# Tuning a minibinder against an NLP/P60 protein

The target is an NLP/P60 protein from Leadbetterella byssophila, possibly just one domain of it.

Target sequence: MRKQILLIALVLFFASCKKNSAPAANKNQILPDIALRYKGTPYKYGGNTAQGMDCSGLVFRTFAELNRSFPRSSYEQAEIFPSVPQSQIREGDLLYFKIGKTKQINHTGIVTRVVNKETIMFIHSSSSAGVREDNLYSKYWAPKFVKATRPKI

Starting binder: QDYDLPLQPFIILLYDLGHEGELDFAEMAEEMRRYIERRPEFREEGEEIVEEFEDEAREEAAA

The predicted pose of the binder on its target:
Amino acid sequence: MRKQILLIALVLFFASCKKNSAPAANKNQILPDIALRYKGTPYKYGGNTAQGMDCSGLVFRTFAELNRSFPRSSYEQAEIFPSVPQSQIREGDLLYFKIGKTKQINHTGIVTRVVNKETIMFIHSSSSAGVREDNLYSKYWAPKFVKATRPKI
Amino acid sequence: QDYDLPLQPFIILLYDLGHEGELDFAEMAEEMRRYIERRPEFREEGEEIVEEFEDEAREEAAA
């Protein structure tokens, strides 16, 4: 009796882990969940590893973990997937920015959480702070925003 | 210290440091001048960026 109860508990434990692990995982969270694992990674120009990342390197690495190729530069990344209206931004969308007076997109991140119409969190590798979350609608990021795109995962 | 960066990544770094409160626009202009001294291949474009930072510094002082 005790050995069968232990065996049943072990089987239920495995079945429970299988059944409860990512039940019909929200596809919108695939990229954000991967990118969030890199939170706190230091900035490194040209980097795409846990030892250092630049902005497009974070996004490149996120797709590489899905065995998907993706362009290395942010301005090329911006052309891969369809644009979405800013009012329709959702978790998993990619954001693109122009920092400074530039004609070309030079920064990117991944939407991690849509709180409301005035707070959309995204994860990115900041040149000064490394991989962190910021608000799209902050005074710094809002005027730099160019477009959002929606990956097909 | 990060003067080995290409021009565009270096400009982005200066803006991010400005955002964090580490630099003001006058200090960003000075850092760009130091960058040009070490990277003279970027002098022409870098001097335009210096002028942009100096314009921003003047506008902040006038406000």
């Amino acid at each position: 009796m005790r050995k069968q109860i232990l065996l049943i508990a072990l089987v239920l434990f495995f079945a429970s882990c299988k059944k409860n692990s990512a039940p019909a995982a929200n596809k919108n969270q695939i990229l954000p969940d991967i990118a969030l694992r890199y939170k706190g990674t230091p900035y490194k120009y040209g980097g795409n590893t846990a030892q250092g990342m630049d902005c497009s390197g974070l996004v490149f690495r996120t797709f590489a973990e899905l065995n998907r190729s993706f362009p290395r530069s942010s301005y090329e990344q911006a052309e891969i997937f369809p644009s979405v209206p800013q009012s329709q931004i959702r978790e998993g969308d990619l954001l693109y920015f122009k920092i400074g007076k530039t004609k070309q997109i030079n920064h990117t991140g991944i939407v991690t959480r849509v709180v409301n119409k005035e707070t959309i969190m995204f994860i990115h590798s900041s040149s000064s702070a490394g991989v962190r979350e910021d608000n799209l609608y902050s005074k710094y990021w809002a005027p730099k925003f160019v477009k959002a795109t929606r990956p097909k995962i | 210290q990060d003067y080995d960066l290409p021009l565009q990544p270096f400009i982005i770094l200066l803006y991010d440091l400005g955002h964090e409160g580490e630099l003001d626009f006058a200090e960003m202009a000075e850092e760009m001048r130091r960058y040009i001294e070490r990277r003279p291949e970027f002098r022409e474009e870098g001097e335009e960026i210096v002028e942009e930072f100096e314009d921003e510094a003047r506008e902040e002082a006038a406000a």

The 63-residue binder sits mainly on its first helix. Its L5, P6 and P9 gather around target Y45, while I12 and Y15 lie against target I99. Further along, binder D16 meets target S127, and binder E20 forms a salt bridge with target R132. From the third helix, E52 reaches target K101.

All structures and binding outcomes here are computed predictions, with nothing measured. Each trial is compared with the best design so far, the parent.

## Trial 1: L to M at position 5, D to S at position 16

What do a flexible methionine and a small serine do?

Result: The variant scores far below the parent and has no reliable pose. Binder L5 rests on target Y45, and D16 hydrogen-bonds to target S127 and Y140. Serine may be too short to replace those bonds.

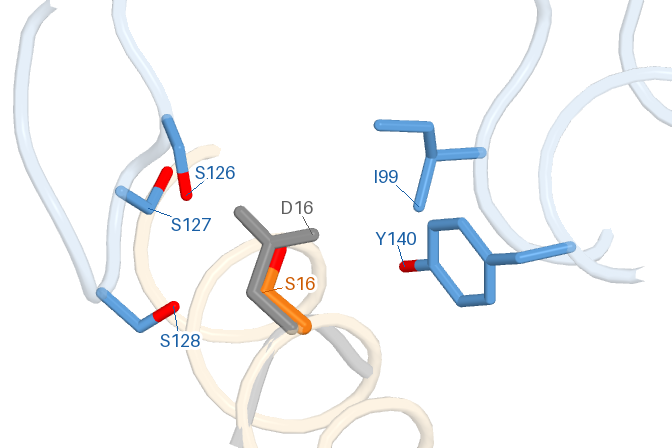
Binder D16 (old, gray) to S (new, orange), overlaid on the parent's pose near target S127 and Y140 (blue). Dashes in these pictures mark polar contacts in a single prediction; a bond that most other predictions lack is treated as absent in the text.

## Trial 2: Q to Y at position 8, E to H at position 52

How do rings fare here?

Result: This pair scores below the parent, with uncertain placement. Binder Q8 only grazes target T102 and N106. Histidine removes E52's negative charge beside target K101, possibly costing an attraction.

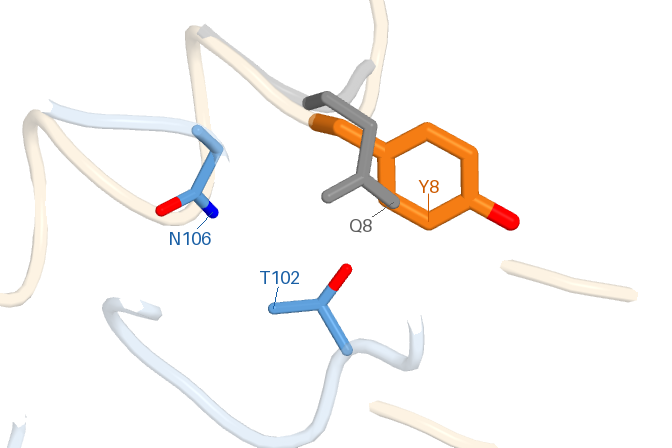
Q to Y at position 8, overlaid near target T102 and N106.

## Trial 3: E to W at position 20, E to L at position 52

What if both glutamates turn hydrophobic?

Result: The score falls far below the parent's, and no convincing pose emerges. Neither replacement can pair charges with target R132 or K101, though their separate effects are unknown.

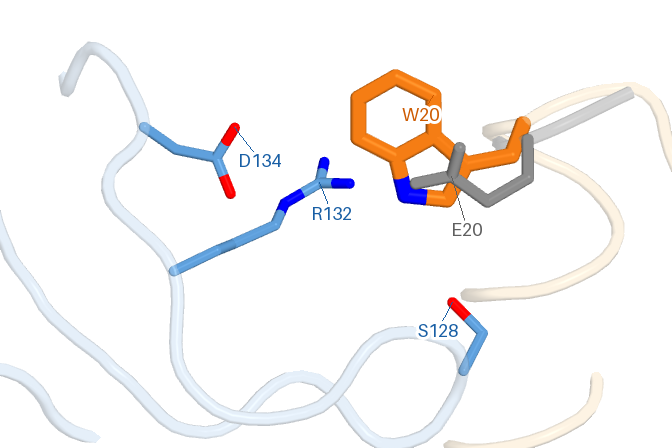
E to W at position 20, overlaid near target R132.

## Trial 4: I to V at position 12, E to I at position 52

How do these branched side chains compare?

Result: They score far below the parent, without a dependable pose. Valine shortens the binder's reach toward target I99 and N106, and position 52 again loses its acid. Either could matter.

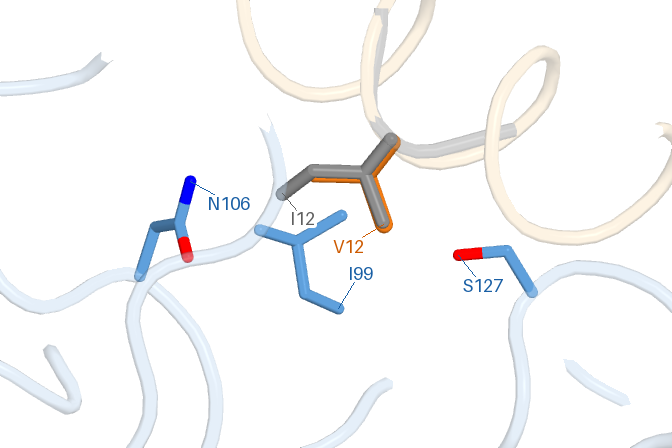
I to V at position 12, overlaid near target I99 and N106.

## Trial 5: Q to Y at position 8, E to D at position 20

What does tyrosine do alongside a shorter acid?

Result: The design lands far below the parent, its placement unresolved. Aspartate keeps the charge but may not reach target R132. Tyrosine also accompanied the drop in trial 2, so it may contribute.

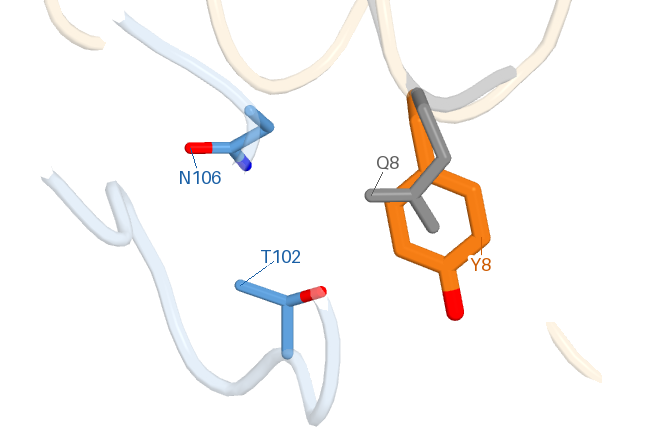
Q to Y at position 8, overlaid beside target T102 and N106.

## Trial 6: G to L at position 18, E to F at position 20

What follows from a greasier first helix?

Result: The variant scores far above the parent and replaces it. Binder F20 trades the salt bridge for packing against target A129 and R132; aromatic rings can lie comfortably along arginine. Binder D16 gives up its hydrogen bonds to target Y140 and the S127 backbone, and gains bonds to S126 and S128.

Like the glycine before it, L18 makes no lasting target contact, but it may steady the helix. Neither change can claim the gain alone.

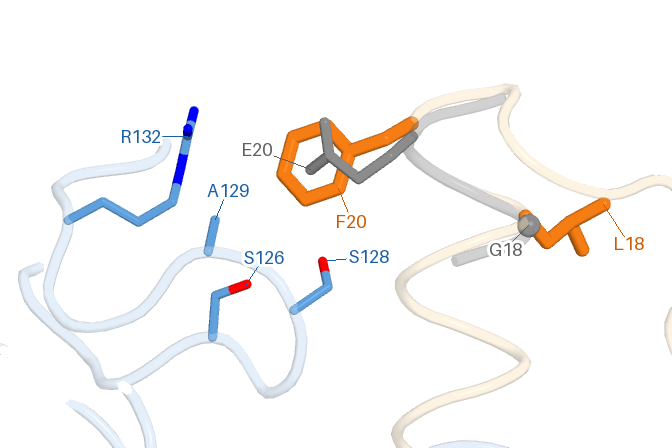
E to F at position 20 and G to L at position 18, with target S126, S128, A129 and R132.

## Trial 7: I to D at position 12, L to R at position 13

How does charge fare mid-helix?

Result: It scores far below the parent, with no trustworthy pose. Binder I12 covers target I99 and N106, while L13 covers S127 and S128. Burying charges there is probably costly.

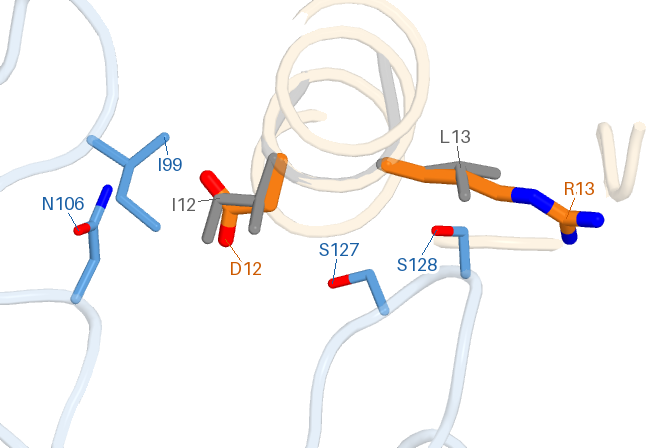
I to D at position 12 and L to R at position 13, overlaid near target I99 and S127.

## Trial 8: I to N at position 12, L to E at position 13

What about an amide and an acid?

Result: These also come in far below the parent, and placement is uncertain. The same packing residues are replaced, suggesting that this patch prefers hydrophobic cover despite the target's serines.

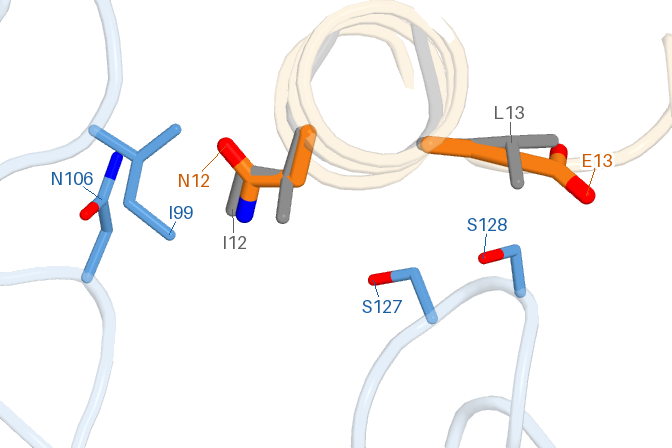
I to N at position 12 and L to E at position 13, overlaid near target N106 and S128.

## Trial 9: Q to W at position 8, P to H at position 9

What do rings do at the helix's start?

Result: The pair scores below the parent. Binder W8 packs against target T102, where glutamine only brushed N106, and H9 keeps proline's contact with Y45. These contacts leave the decline unexplained.

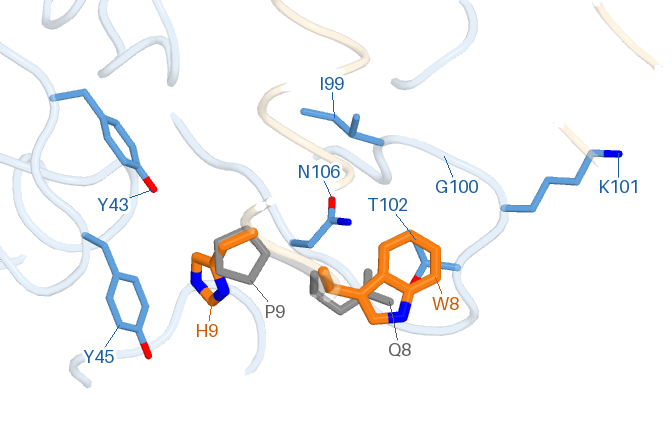
Q to W at position 8 and P to H at position 9, with target Y45 and T102.

## Trial 10: D to S at position 4, I to V at position 11

Do positions off the interface matter?

Result: This variant scores above the parent and is carried forward. Neither position touches the target consistently, before or after. The benefit may be indirect, through the binder's own shape or charge.

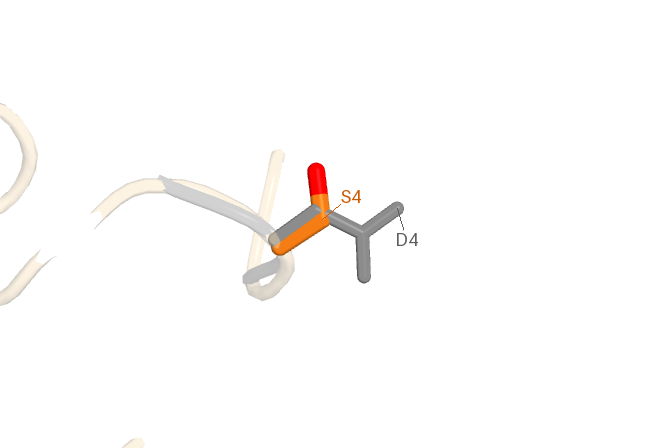
D to S at position 4, with no target residue close enough to draw.

## Trial 11: Y to Q at position 15, F to W at position 20

What if one ring goes and another grows?

Result: The score drops far below the parent's, with no settled pose. Binder Y15 packs on target I99 and G100, a surface glutamine may cover poorly. Tryptophan might also crowd target R132.

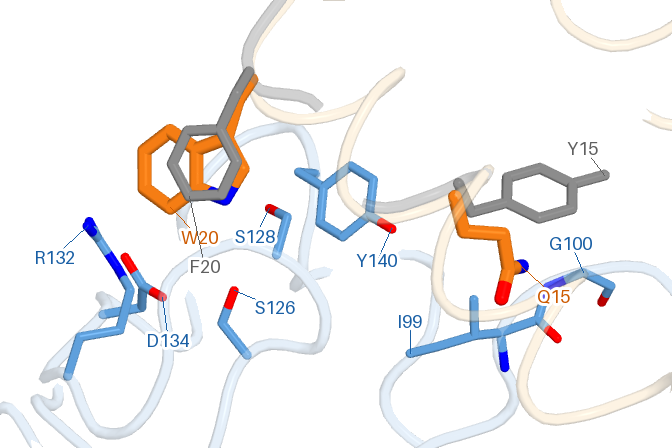
Y to Q at position 15 and F to W at position 20, overlaid near target I99 and R132.

## Trial 12: Q to T at position 8, L to W at position 13

How does redistributing bulk play out?

Result: The design scores below the parent. Binder T8 only skims target N106. W13 keeps leucine's contacts with target S127 and S128, but binder L17 loses S128, perhaps displaced by the larger ring.

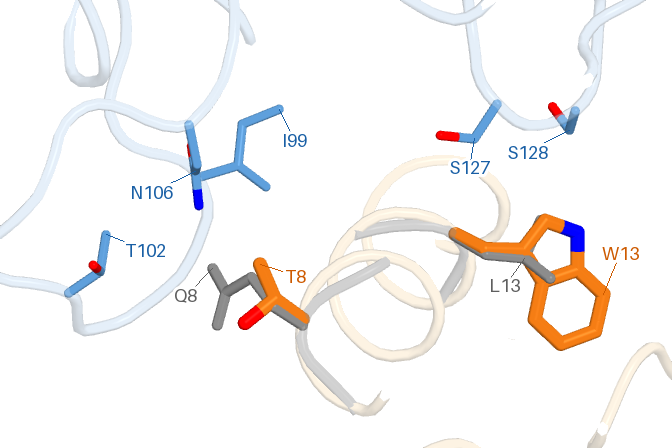
L to W at position 13 and Q to T at position 8, with target N106, S127 and S128.

## Trial 13: Y to I at position 15, D to N at position 16

What do isoleucine and a neutral amide bring?

Result: They score far below the parent and yield no credible pose. Isoleucine lacks tyrosine's broad face for target I99. Asparagine resembles D16 in shape, but may accept hydrogen bonds from target S126 and S128 less well.

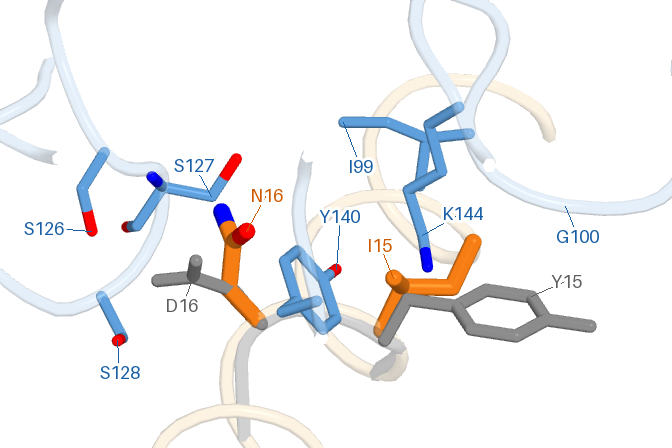
D to N at position 16 and Y to I at position 15, overlaid near target I99, S126 and S128.

## Trial 14: Q to I at position 8, E to V at position 52

How do these peripheral positions respond to hydrophobic residues?

Result: The variant sits far below the parent, without a clear pose. Binder Q8 has little contact to lose, which casts some suspicion on removing E52 from beside target K101.

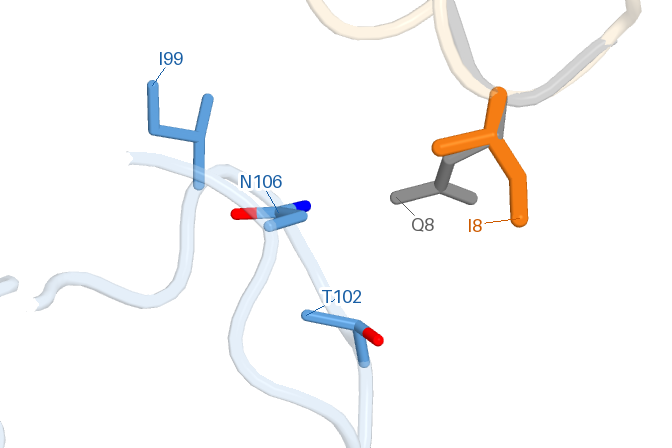
Q to I at position 8, overlaid near target T102 and N106.

## Trial 15: Y to E at position 15, E to R at position 52

What does rearranging charge do?

Result: It scores far below the parent, leaving placement in doubt. Glutamate removes the ring against target I99, while arginine may repel target K101.

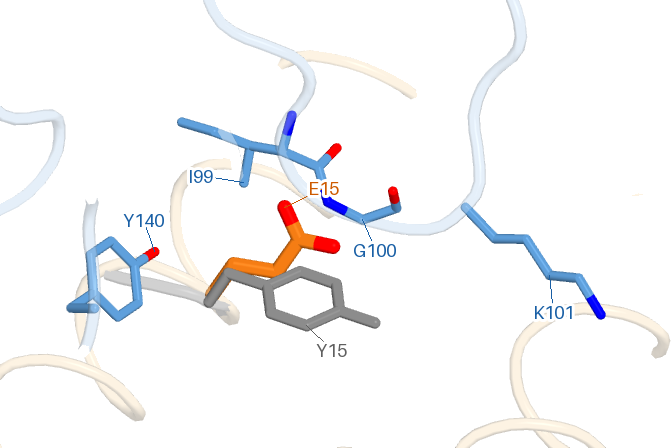
Y to E at position 15, overlaid near target I99 and G100.

## Trial 16: P to W at position 9, D to N at position 16

How does asparagine fare with a different partner?

Result: Again the score is far below the parent's, and no firm pose appears. Tryptophan may crowd target Y45, and the charge facing target S126 and S128 is gone once more.

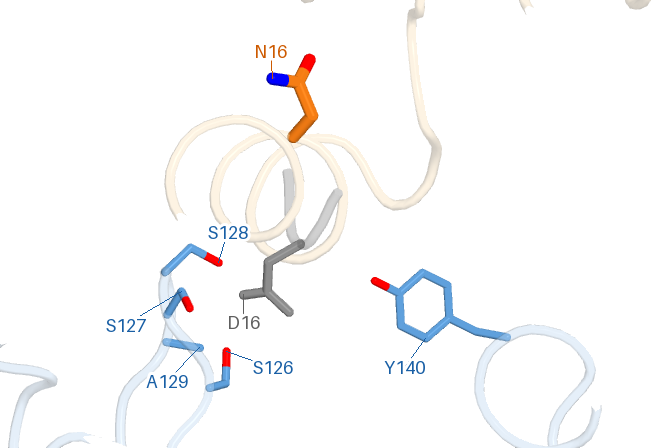
D to N at position 16, overlaid near target S126 and S128.

## Trial 17: D to M at position 16, F to M at position 20

What do two methionines offer?

Result: They score far below the parent, with no reliable placement. Methionine cannot reproduce D16's hydrogen bonds to the target serines, and it lacks F20's flat face for target R132.

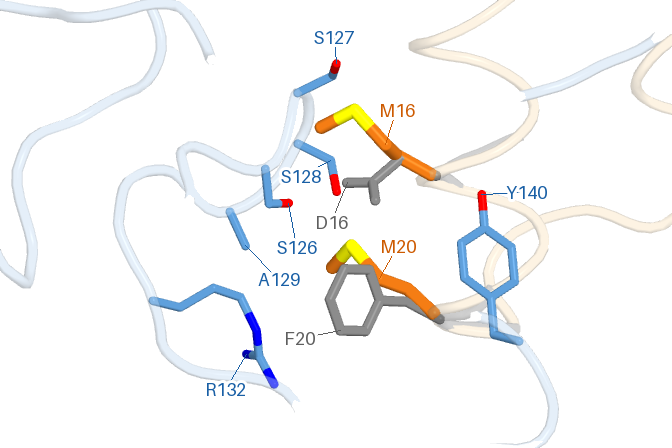
D to M at position 16 and F to M at position 20, overlaid near target S128 and R132.

## Trial 18: Q to E at position 8, F to L at position 20

What comes of adding an acid and removing a ring?

Result: The pair scores far below the parent. Binder E8 gains packing and a hydrogen bond with target N106. However, L20 loses A129 and R132 and merely brushes S128, which binder L17 no longer packs against. That lost packing plausibly outweighs the new bond.

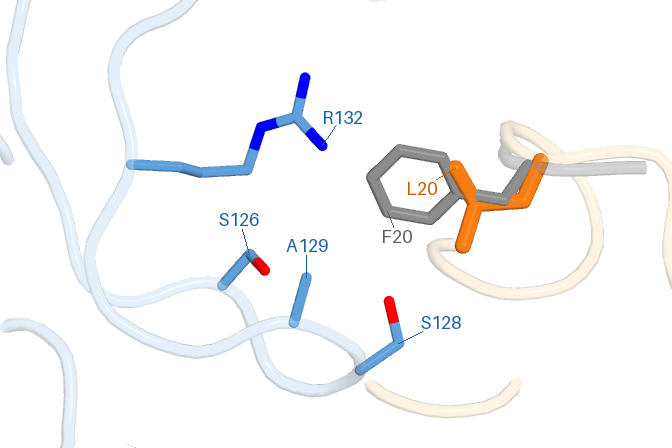
F to L at position 20, with target S128, A129 and R132.

## What this target wants

The best design comes from trial 10. It has a confidently predicted interface and scores far above the start, carrying S4, V11, L18 and F20.

Final binder: QDYSLPLQPFVILLYDLLHFGELDFAEMAEEMRRYIERRPEFREEGEEIVEEFEDEAREEAAA

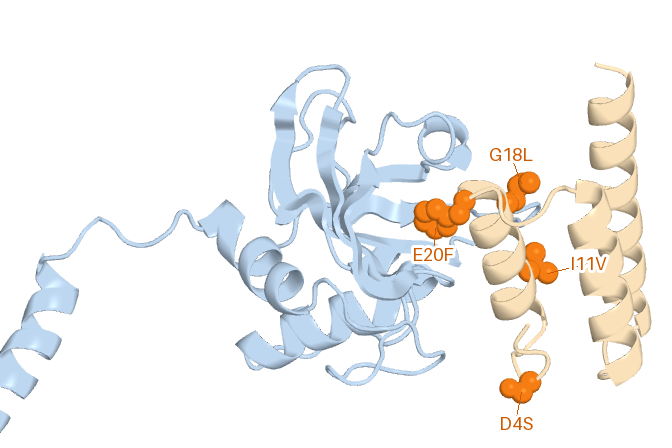
The final complex, with the target pale blue, the binder pale orange and changed side chains as orange spheres.

Every trial paired its changes, so preferences at single positions are inferences. The predictions favor a largely hydrophobic binder face: L5, P6 and P9 around target Y45, I12 and Y15 against I99, and L13 and L17 over the serine loop. Binder H19 rests on target Y140.

Within that face, they favor aspartate at position 16 to hydrogen-bond with target S126 and S128, and phenylalanine at position 20 against A129 and R132. Glutamate at position 52, beside target K101, is worth keeping, as is the modest glutamine at position 8.

The predictions argue against polar replacements at positions 12, 13 and 15, large rings at 8, 9 and 13, and losing the acid at 16 or 52. An added contact alone does not ensure better predicted binding.